Designing a minibinder against a RES family NAD+ phosphorylase

How can a small helical protein cover exposed aromatic and aliphatic side chains while accommodating the charged groups beside them? That is the problem posed by this site on a RES family NAD+ phosphorylase from Catalimonadaceae. All structures and effects here are computed, not measured, and come from comparing predicted complexes.

Target sequence: MYIYRLCKAQFTALDGYGAFLYGGRWNLPGKAVVYTAENRALAALEFLVGVEHHRQLGELTMLTIEVPDNVKKETIGIKNLPDGWWEFPAPQSVARLGEAWLEKGKFCVLKVPSVHIPDEYNYLINPRHPDFGKISVAEQKPFGFDHRLMR

Starting 66-residue binder: MSRLERRLYRAGENVKNAEEPSEASEYLKEFSDLVEEIGEEQGGLTVEEVREKYPEAWDLVKDYAL

Modelled complex:
């Protein structure tokens, strides 16, 4: 399958250090996690939401990431999420679900609902899982937001 | 300033100035390893607690945020 990550052109490695240093909705600081989206439009939307200063983005690249069918995935369905999982800032109970996935170490990938478009999914990759070596960047393409999105 | 603290800021500057993805990844690994080492030496601080003590170090790597 293909999943997508928008990143700055100098930070294309799938190393998860952003999540390690800052945490994310599904992880506490101190755990390496790669955040991806099921489609390019979702990846772009989520990047734009997370950017403090839109006009200081620099050069961006869209990564197309190939996850082979033999890479194990865990799924957390919306029915199994704690109340308020969509809130900002995210409740710690949501990050603890991702921490449990990492601690079990059984699945390389965690499939979770997108908080921005809940019928679509984010795919979290554990870069320290034995199956990570099967995951590859199939394509990298320069990306630019339409200027009407840049204020 | 301790030896680990100087290395942390140096690694952060190297992340900030990196021109190639492999170079940036290598320095981010070094920075992140130093964060853990500092936390251990200061009584088992979490990454978040180290960030609270050294906010200027995180400014050097802020462009790598999600």
């Amino acid at each position: 399958m293909y999943i997508y990550r928008l990143c700055k052109a100098q930070f294309t490695a799938l190393d998860g250090y952003g999540a390690f240093l800052y945490g994310g909705r599904w992880n506490l600081p101190g755990k390496a996690v790669v955040y991806t989206a099921e489609n390019r439009a979702l990846a772009a939307l989520e990047f734009l939401v997370g950017v403090e200063h839109h006009r200081q983005l620099g050069e961006l690249t869209m990564l197309t990431i190939e996850v082979p069918d033999n890479v194990k995935k865990e799924t957390i369905g919306i029915k199994n999420l704690p109340d308020g999982w969509w809130e900002f800032p995210a409740p710690q109970s949501v990050a603890r679900l991702g921490e449990a996935w990492l601690e079990k170490g059984k699945f390389c990938v965690l499939k979770v609902p997108s908080v921005h478009i809940p019928d679509e999914y984010n795919y979290l990759i554990n870069p320290r899982h034995p199956d990570f070596g099967k995951i590859s960047v199939a394509e990298q393409k320069p990306f630019g937001f339409d200027h009407r999105l840049m204020r | 300033m301790s030896r680990l603290e100087r290395r942390l800021y140096r690694a952060g500057e190297n992340v900030k100035n990196a021109e190639e993805p492999s170079e940036a990844s290598e320095y981010l690994k070094e920075f992140s390893d130093l964060v853990e080492e500092i936390g251990e030496e200061q009584g088992g601080l979490t990454v978040e607690e180290v960030r609270e003590k050294y906010p200027e170090a995180w400014d050097l790597v802020k462009d790598y945020a999600l």

Mutations are always in the binder. Each variant is built on, and compared with, the best design so far, called the template.

1. True or false: the V47L+L66F variant is predicted to bind less tightly than the template. True. In helix 3, leucine keeps valine's contacts with target F20 and P29 but trades G30 for L21. At the binder's tail, where L66 only grazes the target, phenylalanine packs against target F47, G50 and V51 and makes a backbone hydrogen bond to R5. These added contacts do not explain the decline.

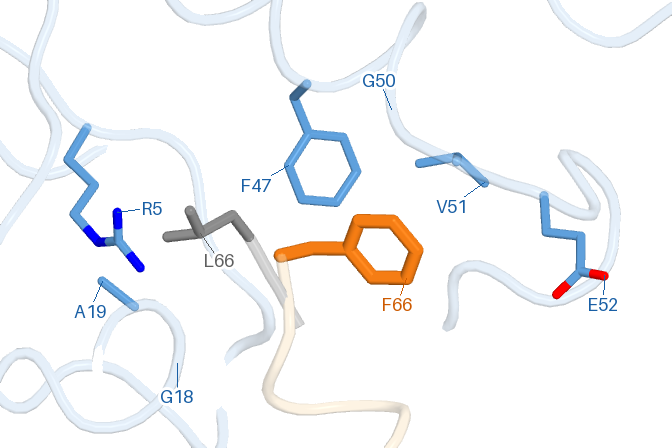
L66F near target R5, F47, G50 and V51, with the old side chain gray, the new one orange and target residues blue. Dashes in these pictures mark polar contacts in a single prediction; a bond that most other predictions lack is treated as absent in the text.

2. Suppose V47A+L66A is introduced: what happens to binding? It is predicted to fall sharply. Alanine at 47 retains target G30 but loses F20 and P29, while A66 makes a backbone hydrogen bond to target K8. The binder shifts, and its V15, A24 and L28 leave target F11. Shrinking two hydrophobic side chains may remove support for the original pose.

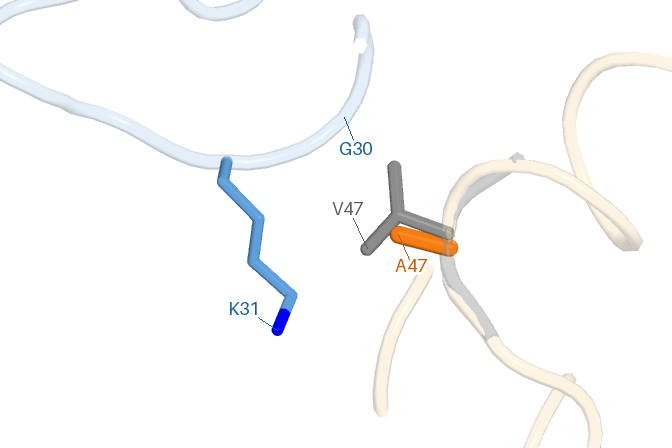
V47A near target G30 and K31, with the old binder laid onto the new pose.

3. How would binding shift with E36I+L66Q? It is expected to strengthen, and this variant becomes the template. Position 36 in helix 2 still lies against target F20, but now offers hydrocarbon in place of a carboxylate, plausibly a better match for a phenyl ring. Q66, like the leucine before it, only brushes the target. Neither mutation is tested alone.

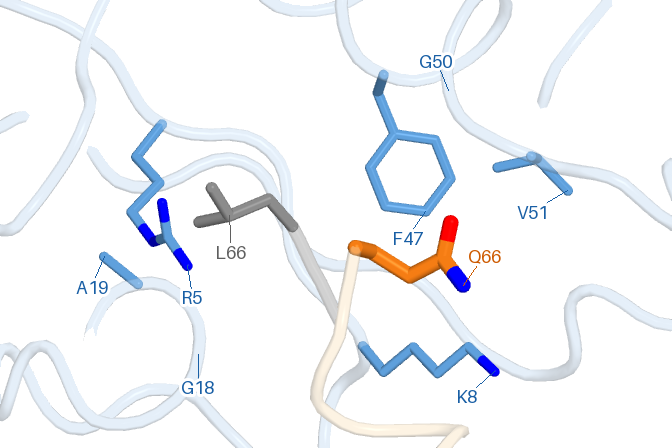
L66Q near target R5, K8, F47, G50 and V51.

4. True or false: relative to the template, E48A+D63G favors binding. False; predicted binding is about the same, so the template stays. Position 48 skims target P29 either way. In helix 4, glycine gives up D63's packing and salt bridge with target K8 and hydrogen-bonds to it through the backbone. The charge pair seems dispensable, perhaps because water competes for it.

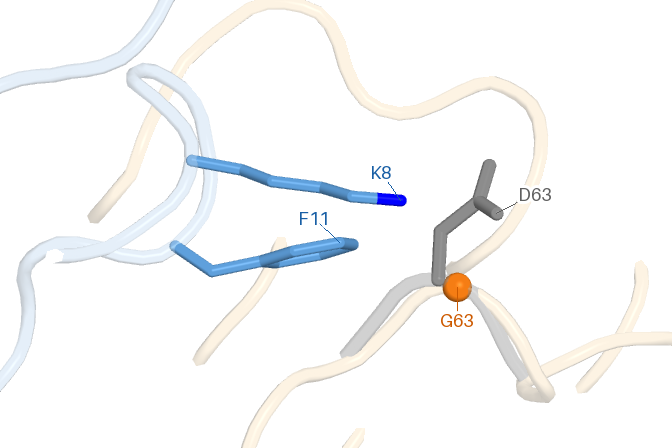
D63G near target K8 and F11.

5. In which direction does P21E+K29I push binding? Steeply downward, in the prediction. Both lie in helix 2. Where proline touches only target Q10, glutamate adds F11 and hydrogen bonds to T12 and A13; I29 stays on target Y17. However, binder A24 loses target F11, S25 its hydrogen bond to D15, and Y64 its packing on Y17. The new bonds may come at the cost of seating the helix.

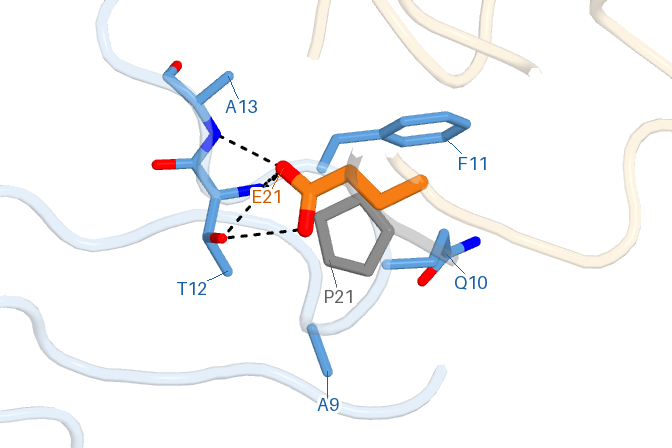
P21E near target Q10, F11, T12 and A13.

6. True or false: the A18S+V47I variant is predicted to bind less tightly than the template. False; the two are roughly equal, and the template is kept. Loop position 18 remains at the fringe, near target Q10. I47 loses target G30 but holds F20 and P29, suggesting that another beta-branched side chain can do valine's job.

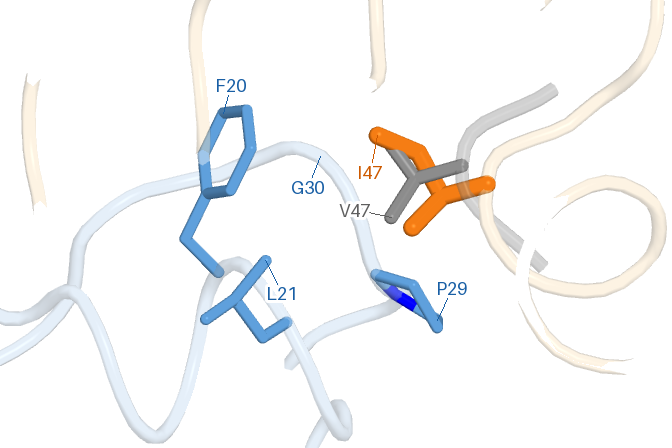
V47I near target F20, L21, P29 and G30.

7. If D63Q+A65V is introduced, what happens to binding? Predicted binding stays about level, and the template is unchanged. Glutamine exchanges the salt bridge to target K8 for a backbone hydrogen bond and contact with F11. In the tail, V65 adds target G18 to alanine's contact with Y22. Again, a negative charge at 63 looks optional.

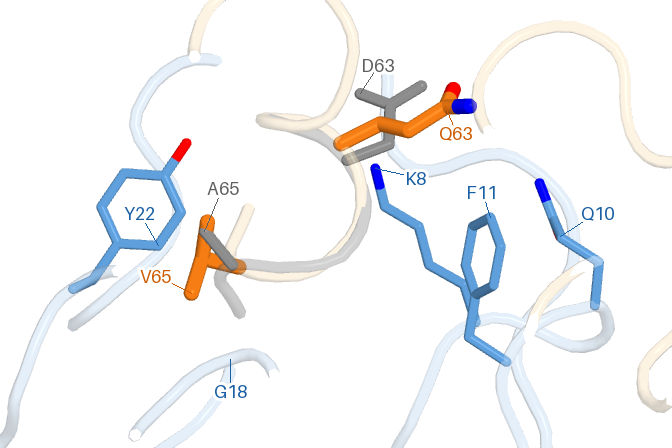
D63Q+A65V near target K8, F11, G18 and Y22.

8. How would binding shift if the binder took on A18G+A65V? It is expected to weaken. Glycine loses alanine's faint touch on target Q10, and V65 rests on target Y22 as alanine does. The contacts explain little. Since A65V is tolerated in variant 7, glycine may be loosening the binder's loop, though that is an inference.

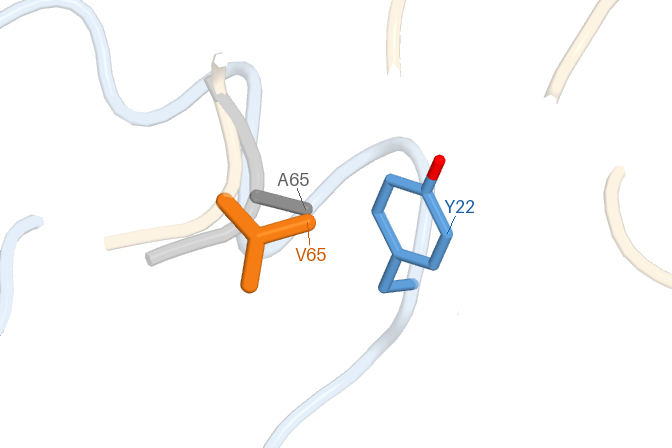
A65V beside target Y22.

9. True or false: E48M+R51V favors binding. False; it is predicted to disfavor it strongly. Methionine packs against target P29, which glutamate only skims. But valine, also in helix 3, loses arginine's contact with target Y22, and binder W58 loses its hydrogen bonds to target L21 and Y22. Arginine's long side chain may help organize this patch.

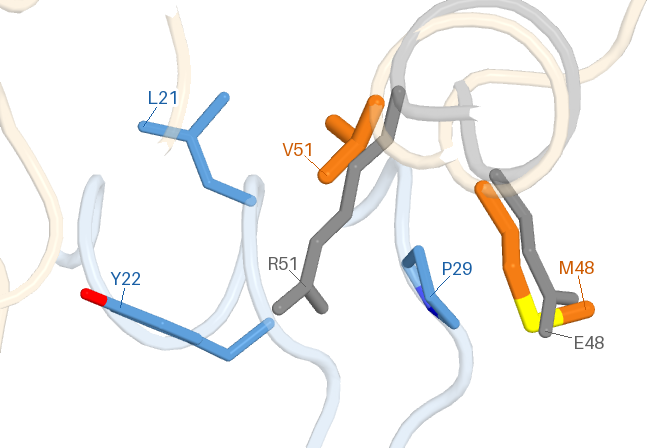
E48M+R51V near target L21, Y22 and P29.

10. Which way does S32L+Y64F push binding? Far downward, as modelled. In helix 2, leucine keeps serine's contacts with target Y17 and F20 and adds L21. In helix 4, phenylalanine keeps tyrosine's packing on target F11, Y17 and G18, but has no hydroxyl to bond with D15. Crowding at 32, the missing bond, or both could be responsible.

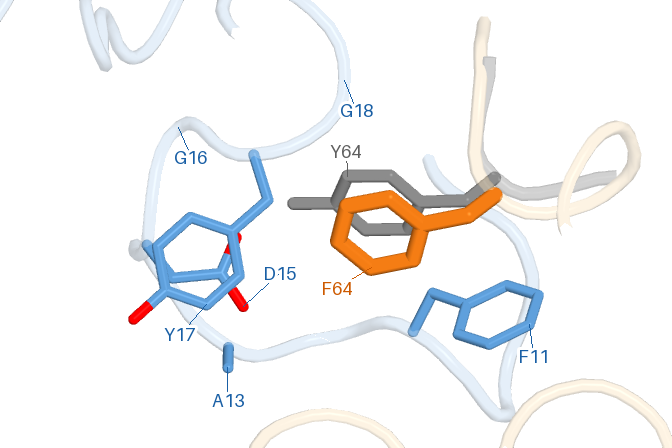
Y64F near target F11, D15, Y17 and G18.

11. True or false: the S32Y+R51V variant is predicted to bind less tightly than the template. True, by a wide margin. The template's S32 nestles against target Y17 and F20, and its R51 against Y22, but this variant cannot be placed reliably, so its contacts are unknown. Tyrosine may be too large for serine's space, although R51V also appears in the much weaker variant 9.

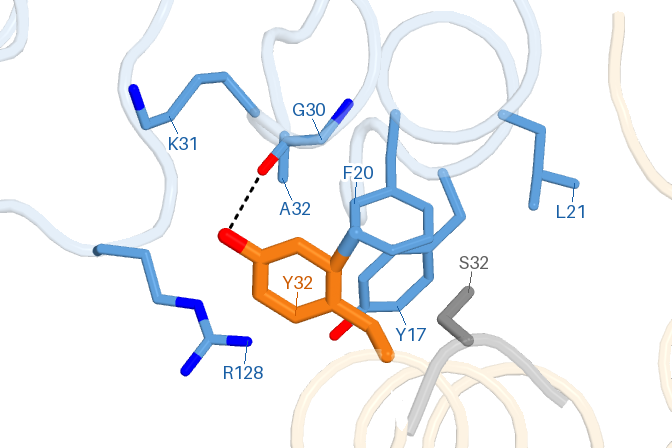
S32Y near target Y17, F20 and L21.

12. What happens to binding when W58I+A65Y is introduced? It is predicted to drop greatly. In helix 4, tryptophan packs against and hydrogen-bonds to target L21 and Y22, whereas isoleucine scarcely reaches Y22. Y65 extends alanine's Y22 contact to target G18 and L21, and binder R51 bonds to the L21 backbone. These gains apparently cannot replace a broad aromatic face at 58.

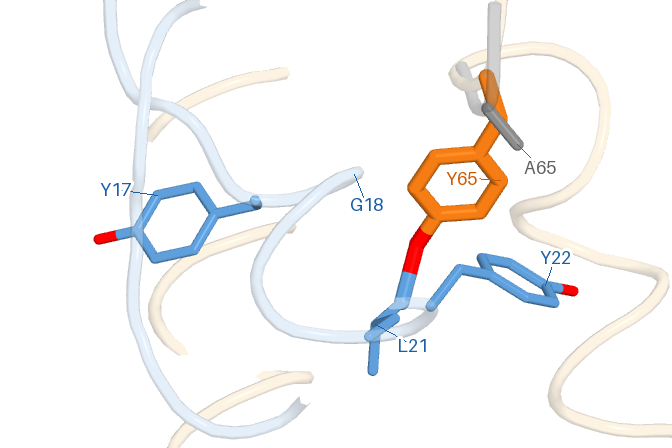
A65Y near target G18, L21 and Y22.

13. How would V47L+D63Y shift binding? It would be expected to weaken. Leucine again swaps target G30 for L21. Tyrosine replaces the salt bridge to target K8 with a backbone hydrogen bond and reaches target H53. Because position 63 tolerates other changes and both V47L variants fall behind, leucine's shape is the likelier problem.

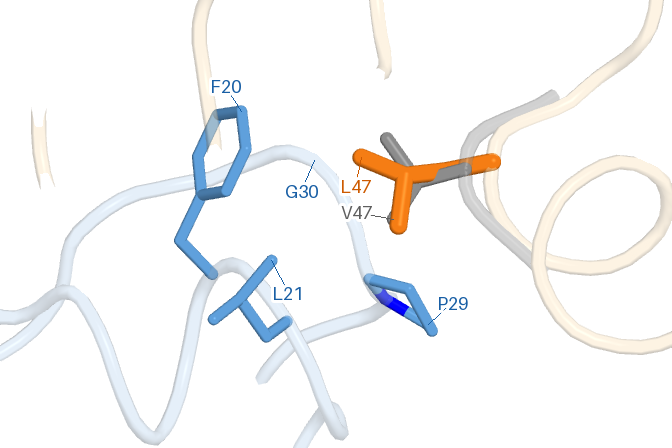
V47L near target F20, L21, P29 and G30.

14. True or false: compared with the template, E20S+K29V favors binding. False; modelled binding is much weaker. Loop position 20 hardly meets target Q10 either way, and V29 still touches target Y17, though binder W58 loses its backbone bond to target Y22. The local contacts reveal little. As with K29I, a beta-branched residue may suit helix 2 less well than lysine does.

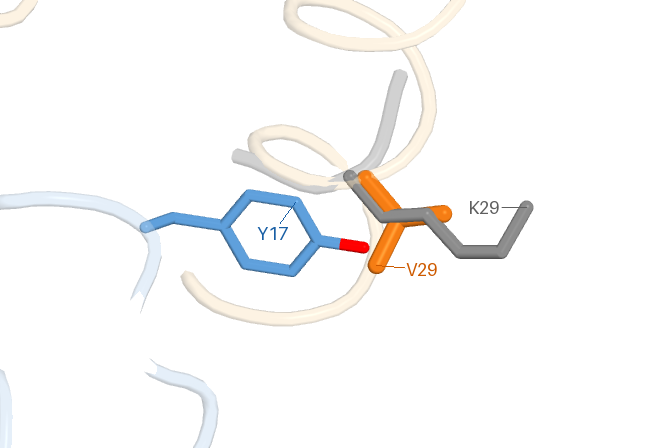
K29V beside target Y17.

15. In which direction does P21I+F31H move binding? Sharply downward, by prediction. The template's P21 rests on target Q10 and its F31 on target L21, but no trustworthy arrangement emerges for the variant. Losing proline's rigidity could matter, as could placing a more polar ring against leucine.

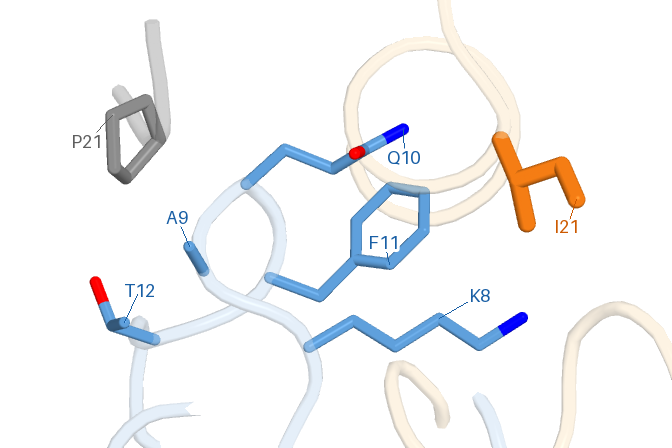
P21I near target Q10, F11 and T12, with the variant laid onto the earlier design's pose.

16. True or false: the F31Q+K62R variant is predicted to bind less tightly than the template. True, and much less. Glutamine loses phenylalanine's hold on target L21. In helix 4, arginine packs against target Y22, which lysine only brushes. Binder R51 replaces W58 in bonding to the L21 backbone. Together with variant 15, this suggests that position 31 needs a nonpolar side chain.

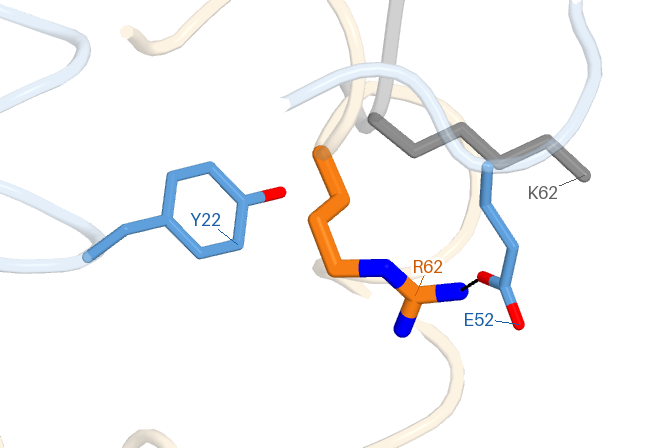
K62R near target Y22 and E52.

17. Suppose the binder receives W58Y+Y64F: what happens to binding? It is predicted to hold roughly steady, leaving the template in place. Y58 preserves the packing on target L21 and Y22 and the backbone bond to Y22, but not the bond to L21. F64 keeps only target F11, losing Y17, G18 and the D15 hydrogen bond. That bond is therefore not always needed, which casts more suspicion on S32L in variant 10.

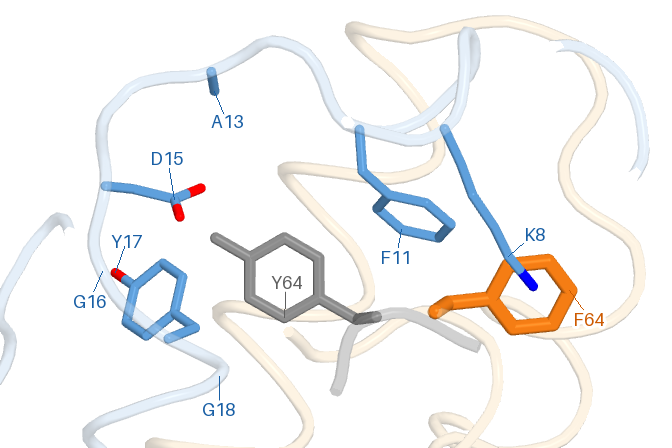
Y64F near target F11, D15, Y17 and G18.

18. How would binding shift with L28A+Q66F? It is expected to strengthen, and this variant becomes the template. In helix 2, alanine keeps leucine's contact with target Y17. Where glutamine only grazes the surface, F66 packs against target K8 and F47 and makes a backbone hydrogen bond to R5. Its ring plausibly suits the aromatic neighbor and lysine's hydrocarbon stem, but the two mutations' contributions cannot be separated.

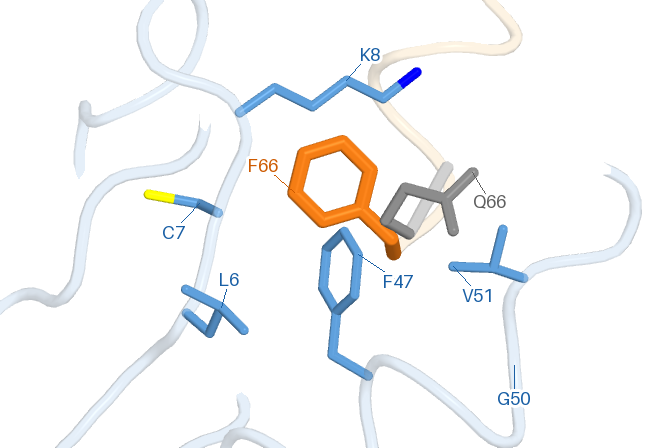
Q66F near target K8, F47, G50 and V51.

19. True or false: relative to the template, A28L+A65N favors binding. False; predicted binding declines. Restored leucine touches target F11 as well as Y17, and asparagine stays on target Y22. Meanwhile, binder W58 loses its backbone bond to Y22, and D63 its packing on target K8 and F11. Either bulk at 28 or polarity at 65 might unsettle these contacts.

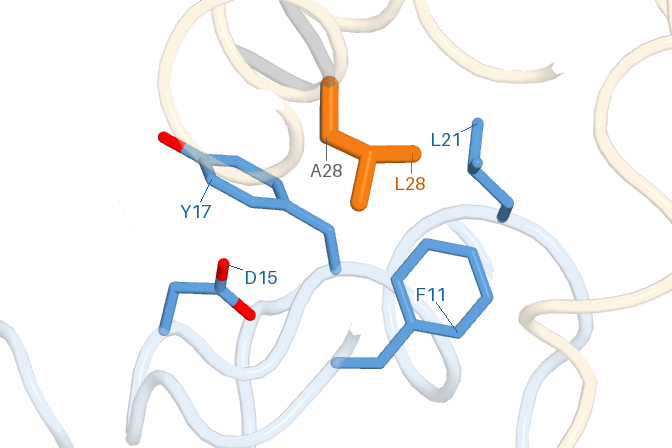
A28L near target F11 and Y17.

The best design overall is variant 18, which carries L28A+E36I+L66F relative to the start. It is predicted to bind far better than the starting design, with a confidently modelled interface.

Final sequence: MSRLERRLYRAGENVKNAEEPSEASEYAKEFSDLVIEIGEEQGGLTVEEVREKYPEAWDLVKDYAF

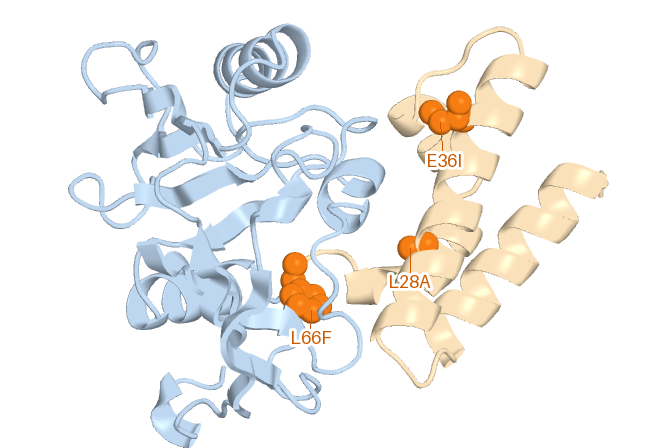
The final complex, with the target pale blue, the binder pale orange and side chains that differ from the start as orange spheres.

What does this target want from a binder? Every variant changes two positions, so individual preferences are inferred. The predictions favor nonpolar cover over target F20 and L21, supplied by binder I36, F31 and valine or isoleucine at 47. Around target Y22, they favor the long R51 and an aromatic residue at 58. Along target Y17, they favor small residues at 28 and 32, with lysine kept at 29. Proline at 21 meets target Q10, a ring at 64 covers target F11, and F66 reaches target K8 and F47. The salt bridge from binder D63 appears optional.

The predictions disfavor variants with bulk at binder position 32, polar residues at 31, beta-branching at 29, 51 or 58, leucine or alanine at 47, or a replacement for P21. They favor additional contacts only when the rest of the interface stays well seated.